# Designing a minibinder against a Streptomyces integrase

The target is an integrase from an unclassified Streptomyces, and the sequence used may represent a single domain of it.

Target sequence: MSPIHLPGWGNSSLIERLAAGRRQRRIEAVPEPLRQAVVAFNASRMRAQDRARRAGTRPRSNHTLETALATLRDLAVFLVDERDENAWTLVDVDDVEAFLSTLPKGRKRRLTVLWQF

Starting binder, a 69-residue helical minibinder: MKKFDKLFDKFSGYMSDYEKKKFRKLLEQAIKEGSEESINRLLDFFDESGSPIFFIIAFLLWLIIKKLR

Predicted starting complex, target first:
Amino acid sequence: MSPIHLPGWGNSSLIERLAAGRRQRRIEAVPEPLRQAVVAFNASRMRAQDRARRAGTRPRSNHTLETALATLRDLAVFLVDERDENAWTLVDVDDVEAFLSTLPKGRKRRLTVLWQF
Amino acid sequence: MKKFDKLFDKFSGYMSDYEKKKFRKLLEQAIKEGSEESINRLLDFFDESGSPIFFIIAFLLWLIIKKLR
């Protein structure tokens, strides 16, 4: 039987399972010494989504969390590979500035246009 | 938190006056309260931006607050 036909895959839970897979892969790509903090962060964000859903308020989108995890993955890889740092407690403003300098300018998109509401 | 002040000053050029005021207020609440809820409000503020800078700031702040709890 193909995985597509497993119980629960033909409804909204499939979308959530695919999103969970994307989050897990992003977390697994975080270098091991830095990974647990990102795991805990993801769990905290998922609890916030669950609280909003239960309260009937707008939960944060899966895309936003996935983007945050991708950013933290890329930062963690940079810290290990380029700065030889393997603990979040070592990170300072110079590390963050150096990381941001590696990003394409288009990925630093302006905040002001998006936050009028 | 002197490290966060430096980071805020460095990147404040990406924010309007309204955004700076709102962000500083949320940051002060997060430091004062030291709760996941206060960090979540800060992250909600950044939700529509998608900016790597603010995801990084919020994560580092969350780590510090979590250790202070």

The site is largely helical. Binder helix 4 lies along a mostly hydrophobic surface that includes target F41, L72, L75, W88 and F99. Helix 3 faces target R45, R47 and R60, while helix 1 sits by target V93, V96 and E97.

All structures and binding effects described here are computed, not measured. Each design is made from the best one so far, called the reference, and compared with it. Edits always name binder residues.

## L7S+F45V+L63Y

In the starting binder, L7 on helix 1 rests against target V93, F45 on helix 3 has no stable target contact, and L63 on helix 4 meets target W88. Together, the edits are expected to reduce affinity.

S7 loses its contact, V45 reaches target W115, and Y63 touches target A37, W88 and T89. The binder shifts, and its K10 separates from target E97. No single edit can be blamed.

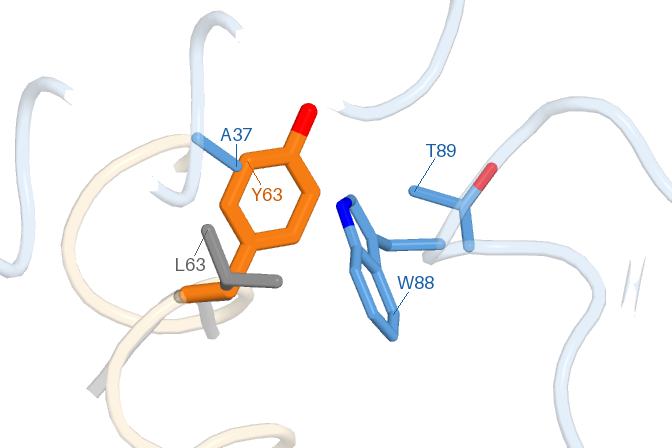
L63Y beside target A37, W88 and T89, with the old side chain gray, the new one orange and target residues blue. These views use one predicted model apiece and draw its polar contacts as dashes; a bond that most other predictions lack is treated as absent in the text.

## I56L

I56, on helix 4, nestles among target T71, L75, V96 and F99. The calculation disfavors leucine here.

L56 keeps the other partners but loses V96, and binder F55 comes away from target T64 and T67. The two side chains are isomers, so the position probably depends on shape as well as hydrophobicity.

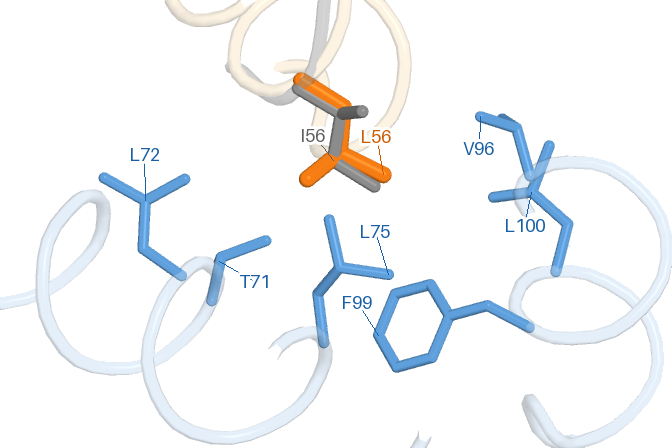
I56L among target T71, L72, L75, V96, F99 and L100.

## L63E

This design changes only L63, the neighbor of target W88. Affinity is expected to fall.

E63 merely grazes target A37 and W88, and binder F55 again loses target T64 and T67. A carboxylate is costly to pull out of water and likely a poor partner for this nonpolar patch.

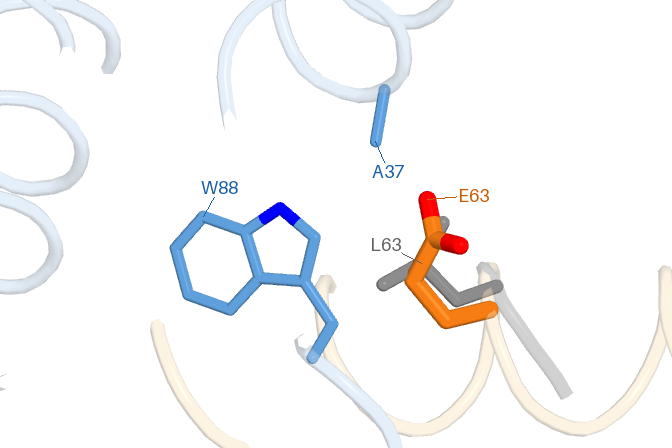
L63E next to target A37 and W88.

## F59L

F59, in the middle of helix 4, contacts target A37, V38, F41, L72 and W88. Its replacement is strongly disfavored by the calculation.

No reliable binding pose emerges. Leucine is hydrophobic too, so the pocket appears to need the volume or flat face of the ring.

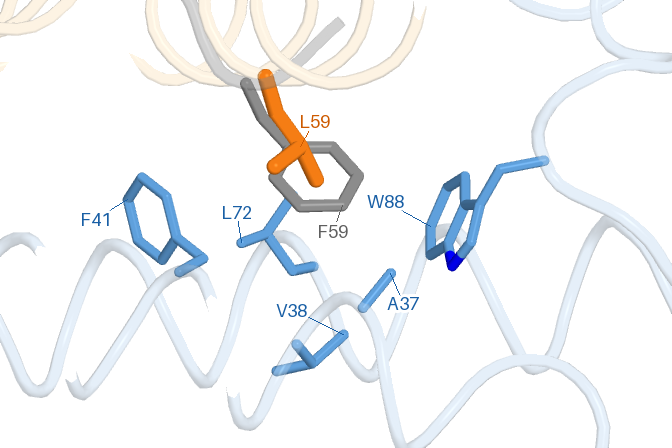
F59L with target A37, V38, F41, L72 and W88.

## F54M

F54, also on helix 4, only brushes target L111. Methionine is expected to enhance affinity, and this design becomes the reference.

M54 has no lasting target contact, though binder E36 now leans on target R47. The contacts do not readily explain the gain.

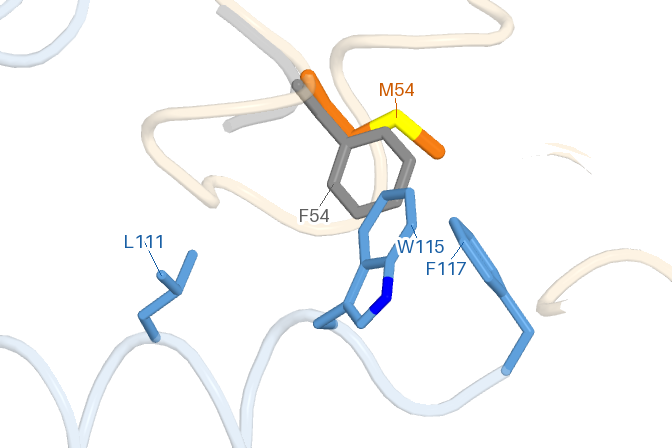
F54M near target L111, W115 and F117.

## K10R

K10, on helix 1, lies against target V93 and E97 and forms a salt bridge with the latter. Predicted affinity is essentially unchanged, so the reference stays.

R10 reproduces these contacts, as suits another long, positive side chain.

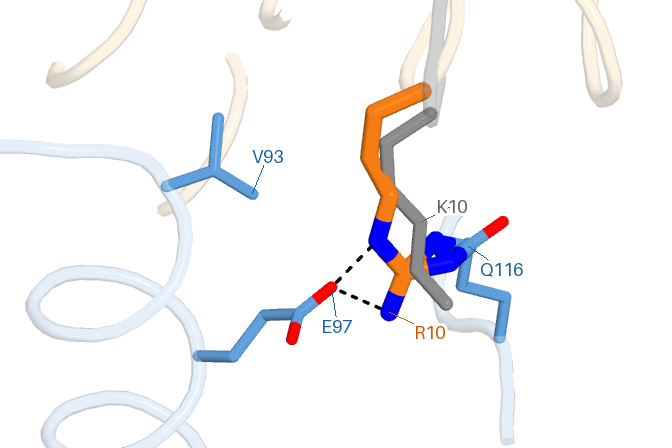
K10R with target V93, E97 and Q116.

## L7K

In the reference, L7 covers target V93 and V96. Lysine is expected to weaken binding.

K7 trades that packing for a hydrogen bond to the backbone of target V91. Binder K3 loses its bond to the target T89 backbone, and binder K10 leaves target E97. The new polar contact probably cannot repay the lost hydrophobic cover.

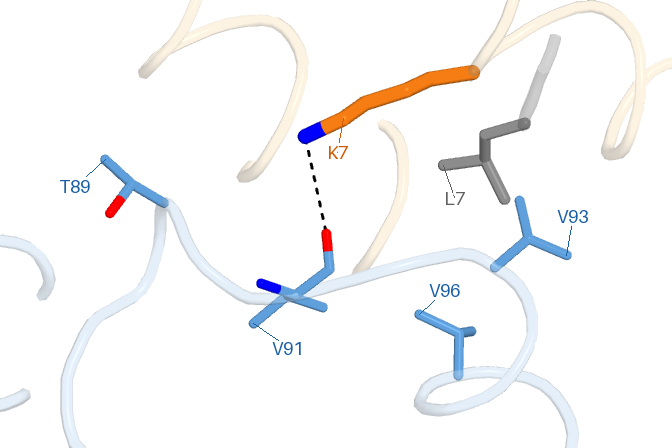
L7K beside target T89, V91, V93 and V96.

## E48D

E48, on helix 3, makes no consistent contact with the target. The calculation has no clear preference between it and aspartate, and the edit is not kept.

D48 does form a salt bridge with target R60. Binder D44 and D47 already pair with that arginine, so another acid may add little.

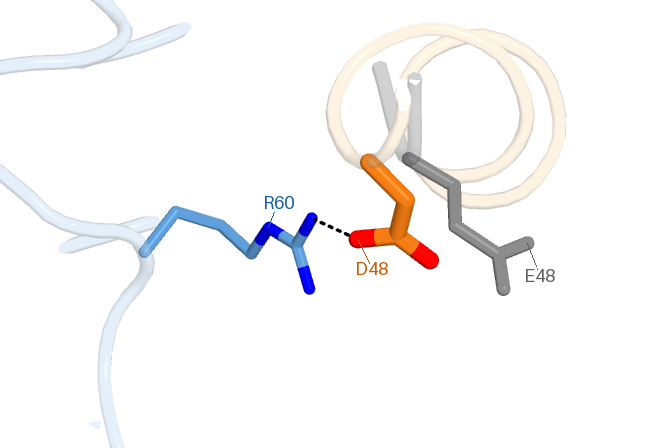
E48D and target R60.

## K10W

Tryptophan replaces K10, which touches target V93 and pairs with target E97. Expected affinity stays about level, and K10 is retained.

W10 lies on target V93, V96 and E97 and hydrogen-bonds to E97, while binder L7 loses both valines. The ring seems to take over existing packing, and the salt bridge looks replaceable.

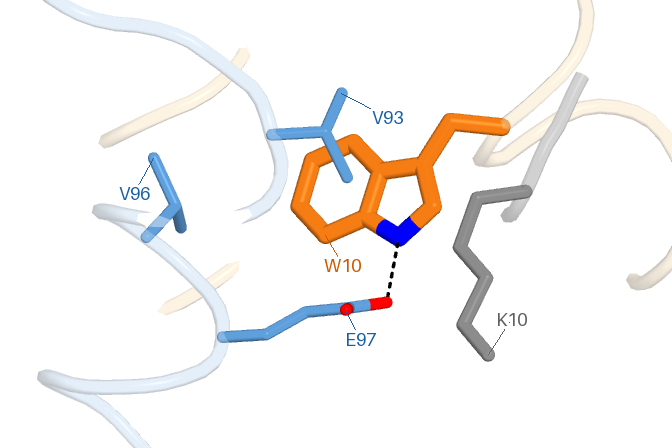
K10W against target V93, V96 and E97.

## D47K

D47, on helix 3, sits against target R60 and T64 and forms a salt bridge with R60. Reversing its charge is disfavored by the calculation.

K47 makes only glancing contact with target S61 and T64. The bridge from binder D44 to target R60 also disappears, as does the packing of binder E36 on target R47. Repulsion in this arginine-rich region is the likely cause.

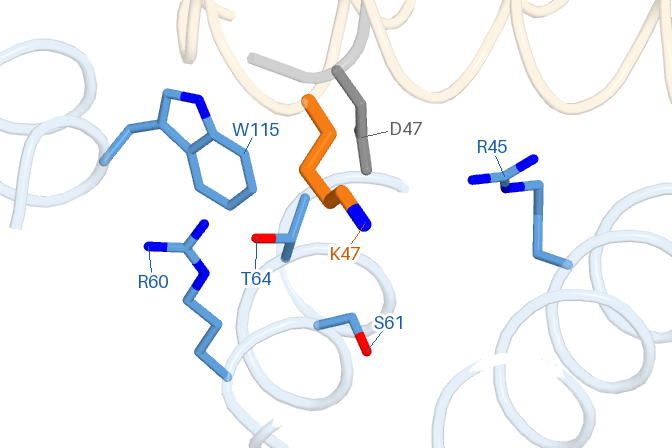
D47K with target R45, R60, S61, T64 and W115.

## K10R+D47E+E48D

These edits all preserve charge. Beforehand, K10 pairs with target E97, D47 pairs with target R60, and E48 has no regular partner. The combination leaves predicted affinity much as it was and is not carried forward.

R10 now bridges target D94 and E97, E47 bridges target R45 and R60, and D48 bridges R60. Surface salt bridges compete with water, which may explain why the additions bring no net gain.

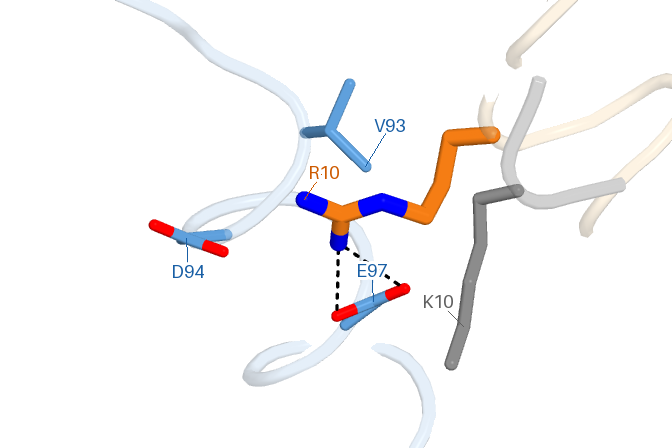
K10R beside target V93, D94 and E97.

## I53V

I53, on helix 4, contacts target L100. Trimming it to valine is neutral in the calculation, so isoleucine stays.

V53 holds L100 and adds target L111, while binder M15 reaches target W115. Either branched hydrophobic residue appears adequate.

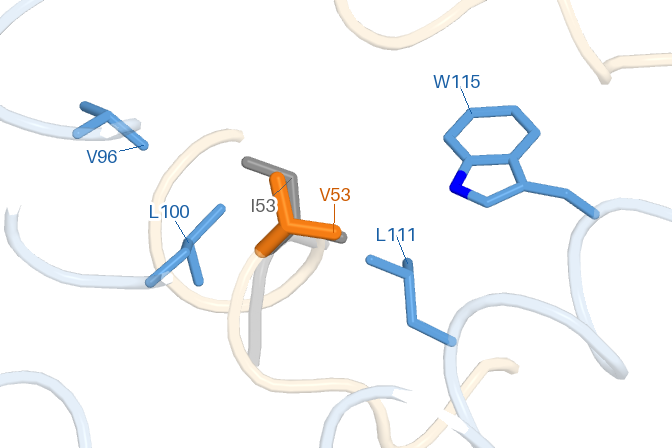
I53V near target V96, L100, L111 and W115.

## Y14F

Y14, on helix 1, lightly touches target W115 and F117. Removing its hydroxyl has little expected effect on affinity, and the reference stands.

F14 settles against target L111 and W115. The hydroxyl seems dispensable, but the closer packing earns no clear advantage.

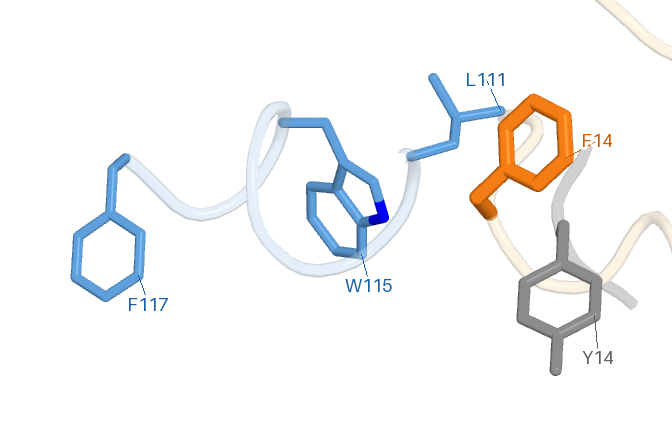
Y14F with target L111, W115 and F117.

## Y14L+F55Y+F59R

Y14 skims target W115 and F117, F55 on helix 4 rests on target T64, T67 and A68, and F59 fills the pocket by target F41 and W88. This design is expected to reduce affinity sharply.

The model finds no dependable pose. Putting a charge into a hydrophobic pocket makes F59R the leading suspect, especially given F59L, but the three edits cannot be separated.

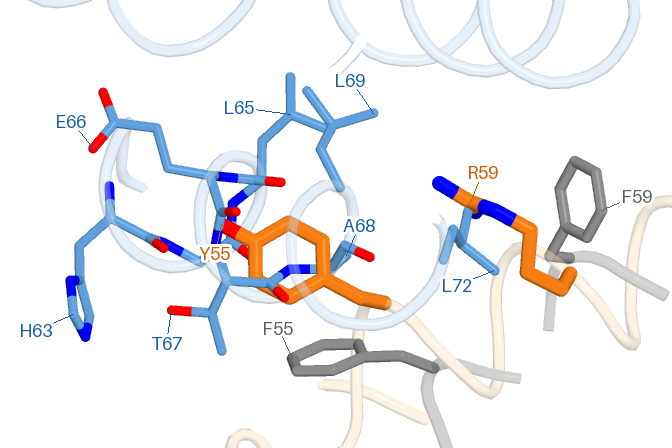
F55Y and F59R, laid onto the reference pose, with target H63, T64, L65, E66, T67, A68, L69 and L72.

## E36Q

E36, on helix 3, lies against target R47 and R51 and forms salt bridges with both. The calculation disfavors glutamine.

Q36 retains only a faint contact with target S44, and binder N40 loses its hydrogen bond to target R45. Since glutamine is nearly the same size, the missing charge probably accounts for the loss.

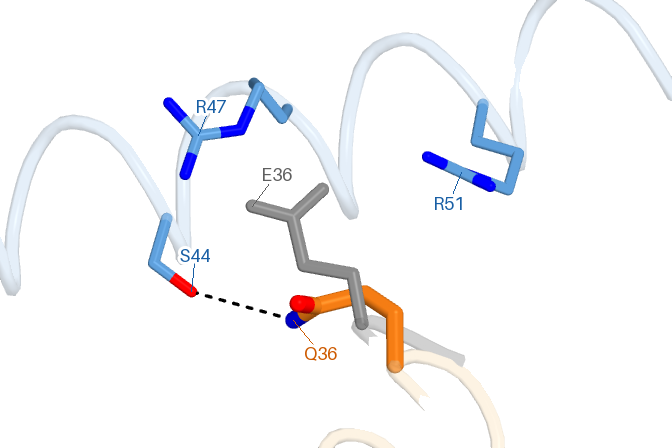
E36Q beside target S44, R47 and R51.

## Y14M+W62F+L63V

Y14 is at the fringe of target W115 and F117. On helix 4, W62 covers target A40, F41 and S44, and L63 meets target W88. The edits are expected to enhance affinity greatly, making this design the reference.

M14 packs against target Q116 and F117, while F62 and V63 keep their predecessors' partners. Elsewhere, binder K3 reaches target D92, binder E36 touches target S44, and binder N40 gains a backbone hydrogen bond to target R45. Smaller side chains may let helix 4 seat better, or methionine may suit its aromatic neighbor, but none of these edits is tested alone.

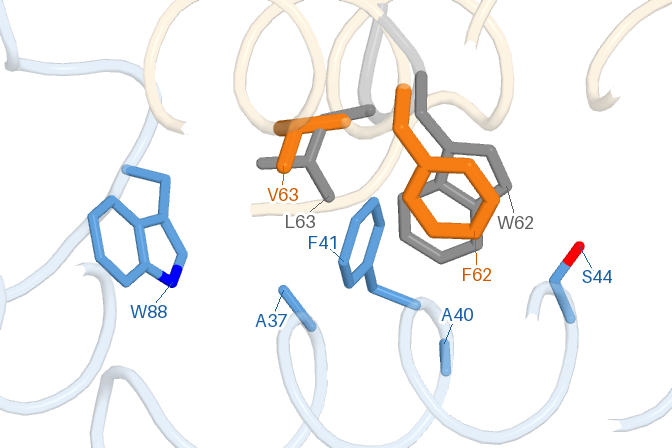
W62F and L63V against target A37, A40, F41, S44 and W88.

## The resulting design

The best design overall carries Y14M+F54M+W62F+L63V. The calculation strongly favors it over the starting binder and models its interface with confidence. Binder M15, E19, F45, S49 and M54 all contact target W115 in this model.

Final sequence: MKKFDKLFDKFSGMMSDYEKKKFRKLLEQAIKEGSEESINRLLDFFDESGSPIMFIIAFLLFVIIKKLR

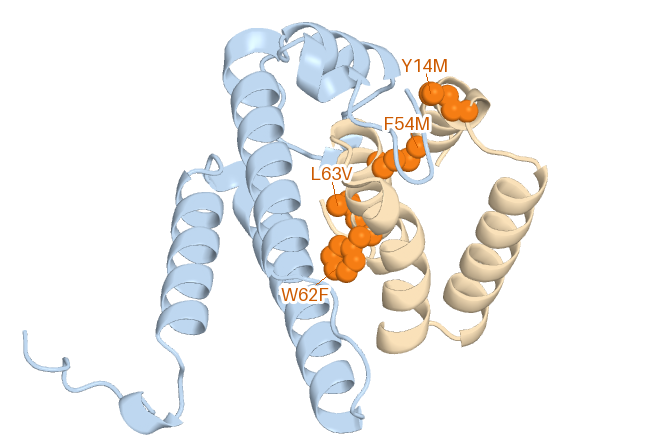
The final complex, with the target pale blue, the binder pale orange and the side chains changed from the start as orange spheres.

## What this target wants

The predictions favor a closely fitted hydrophobic face on binder helix 4. They call for phenylalanine at 59, in the pocket by target F41, L72 and W88, and for isoleucine over leucine at 56. Position 53 accepts isoleucine or valine, and methionine is preferred to phenylalanine at 54. M14, F62 and V63 are supported as a set.

On helix 3, the predictions favor acids facing the target's arginines: glutamate at 36 for R47 and R51, and an acid at 47 for R60. On helix 1, they favor leucine at 7 over target V93 and V96, while position 10 tolerates lysine, arginine or tryptophan.

The changes to avoid, by the calculation, are shrinking F59, placing lysine at 7 or glutamate at 63, and neutralizing E36 or reversing the charge of D47. Additional surface salt bridges bring no predicted benefit in these designs.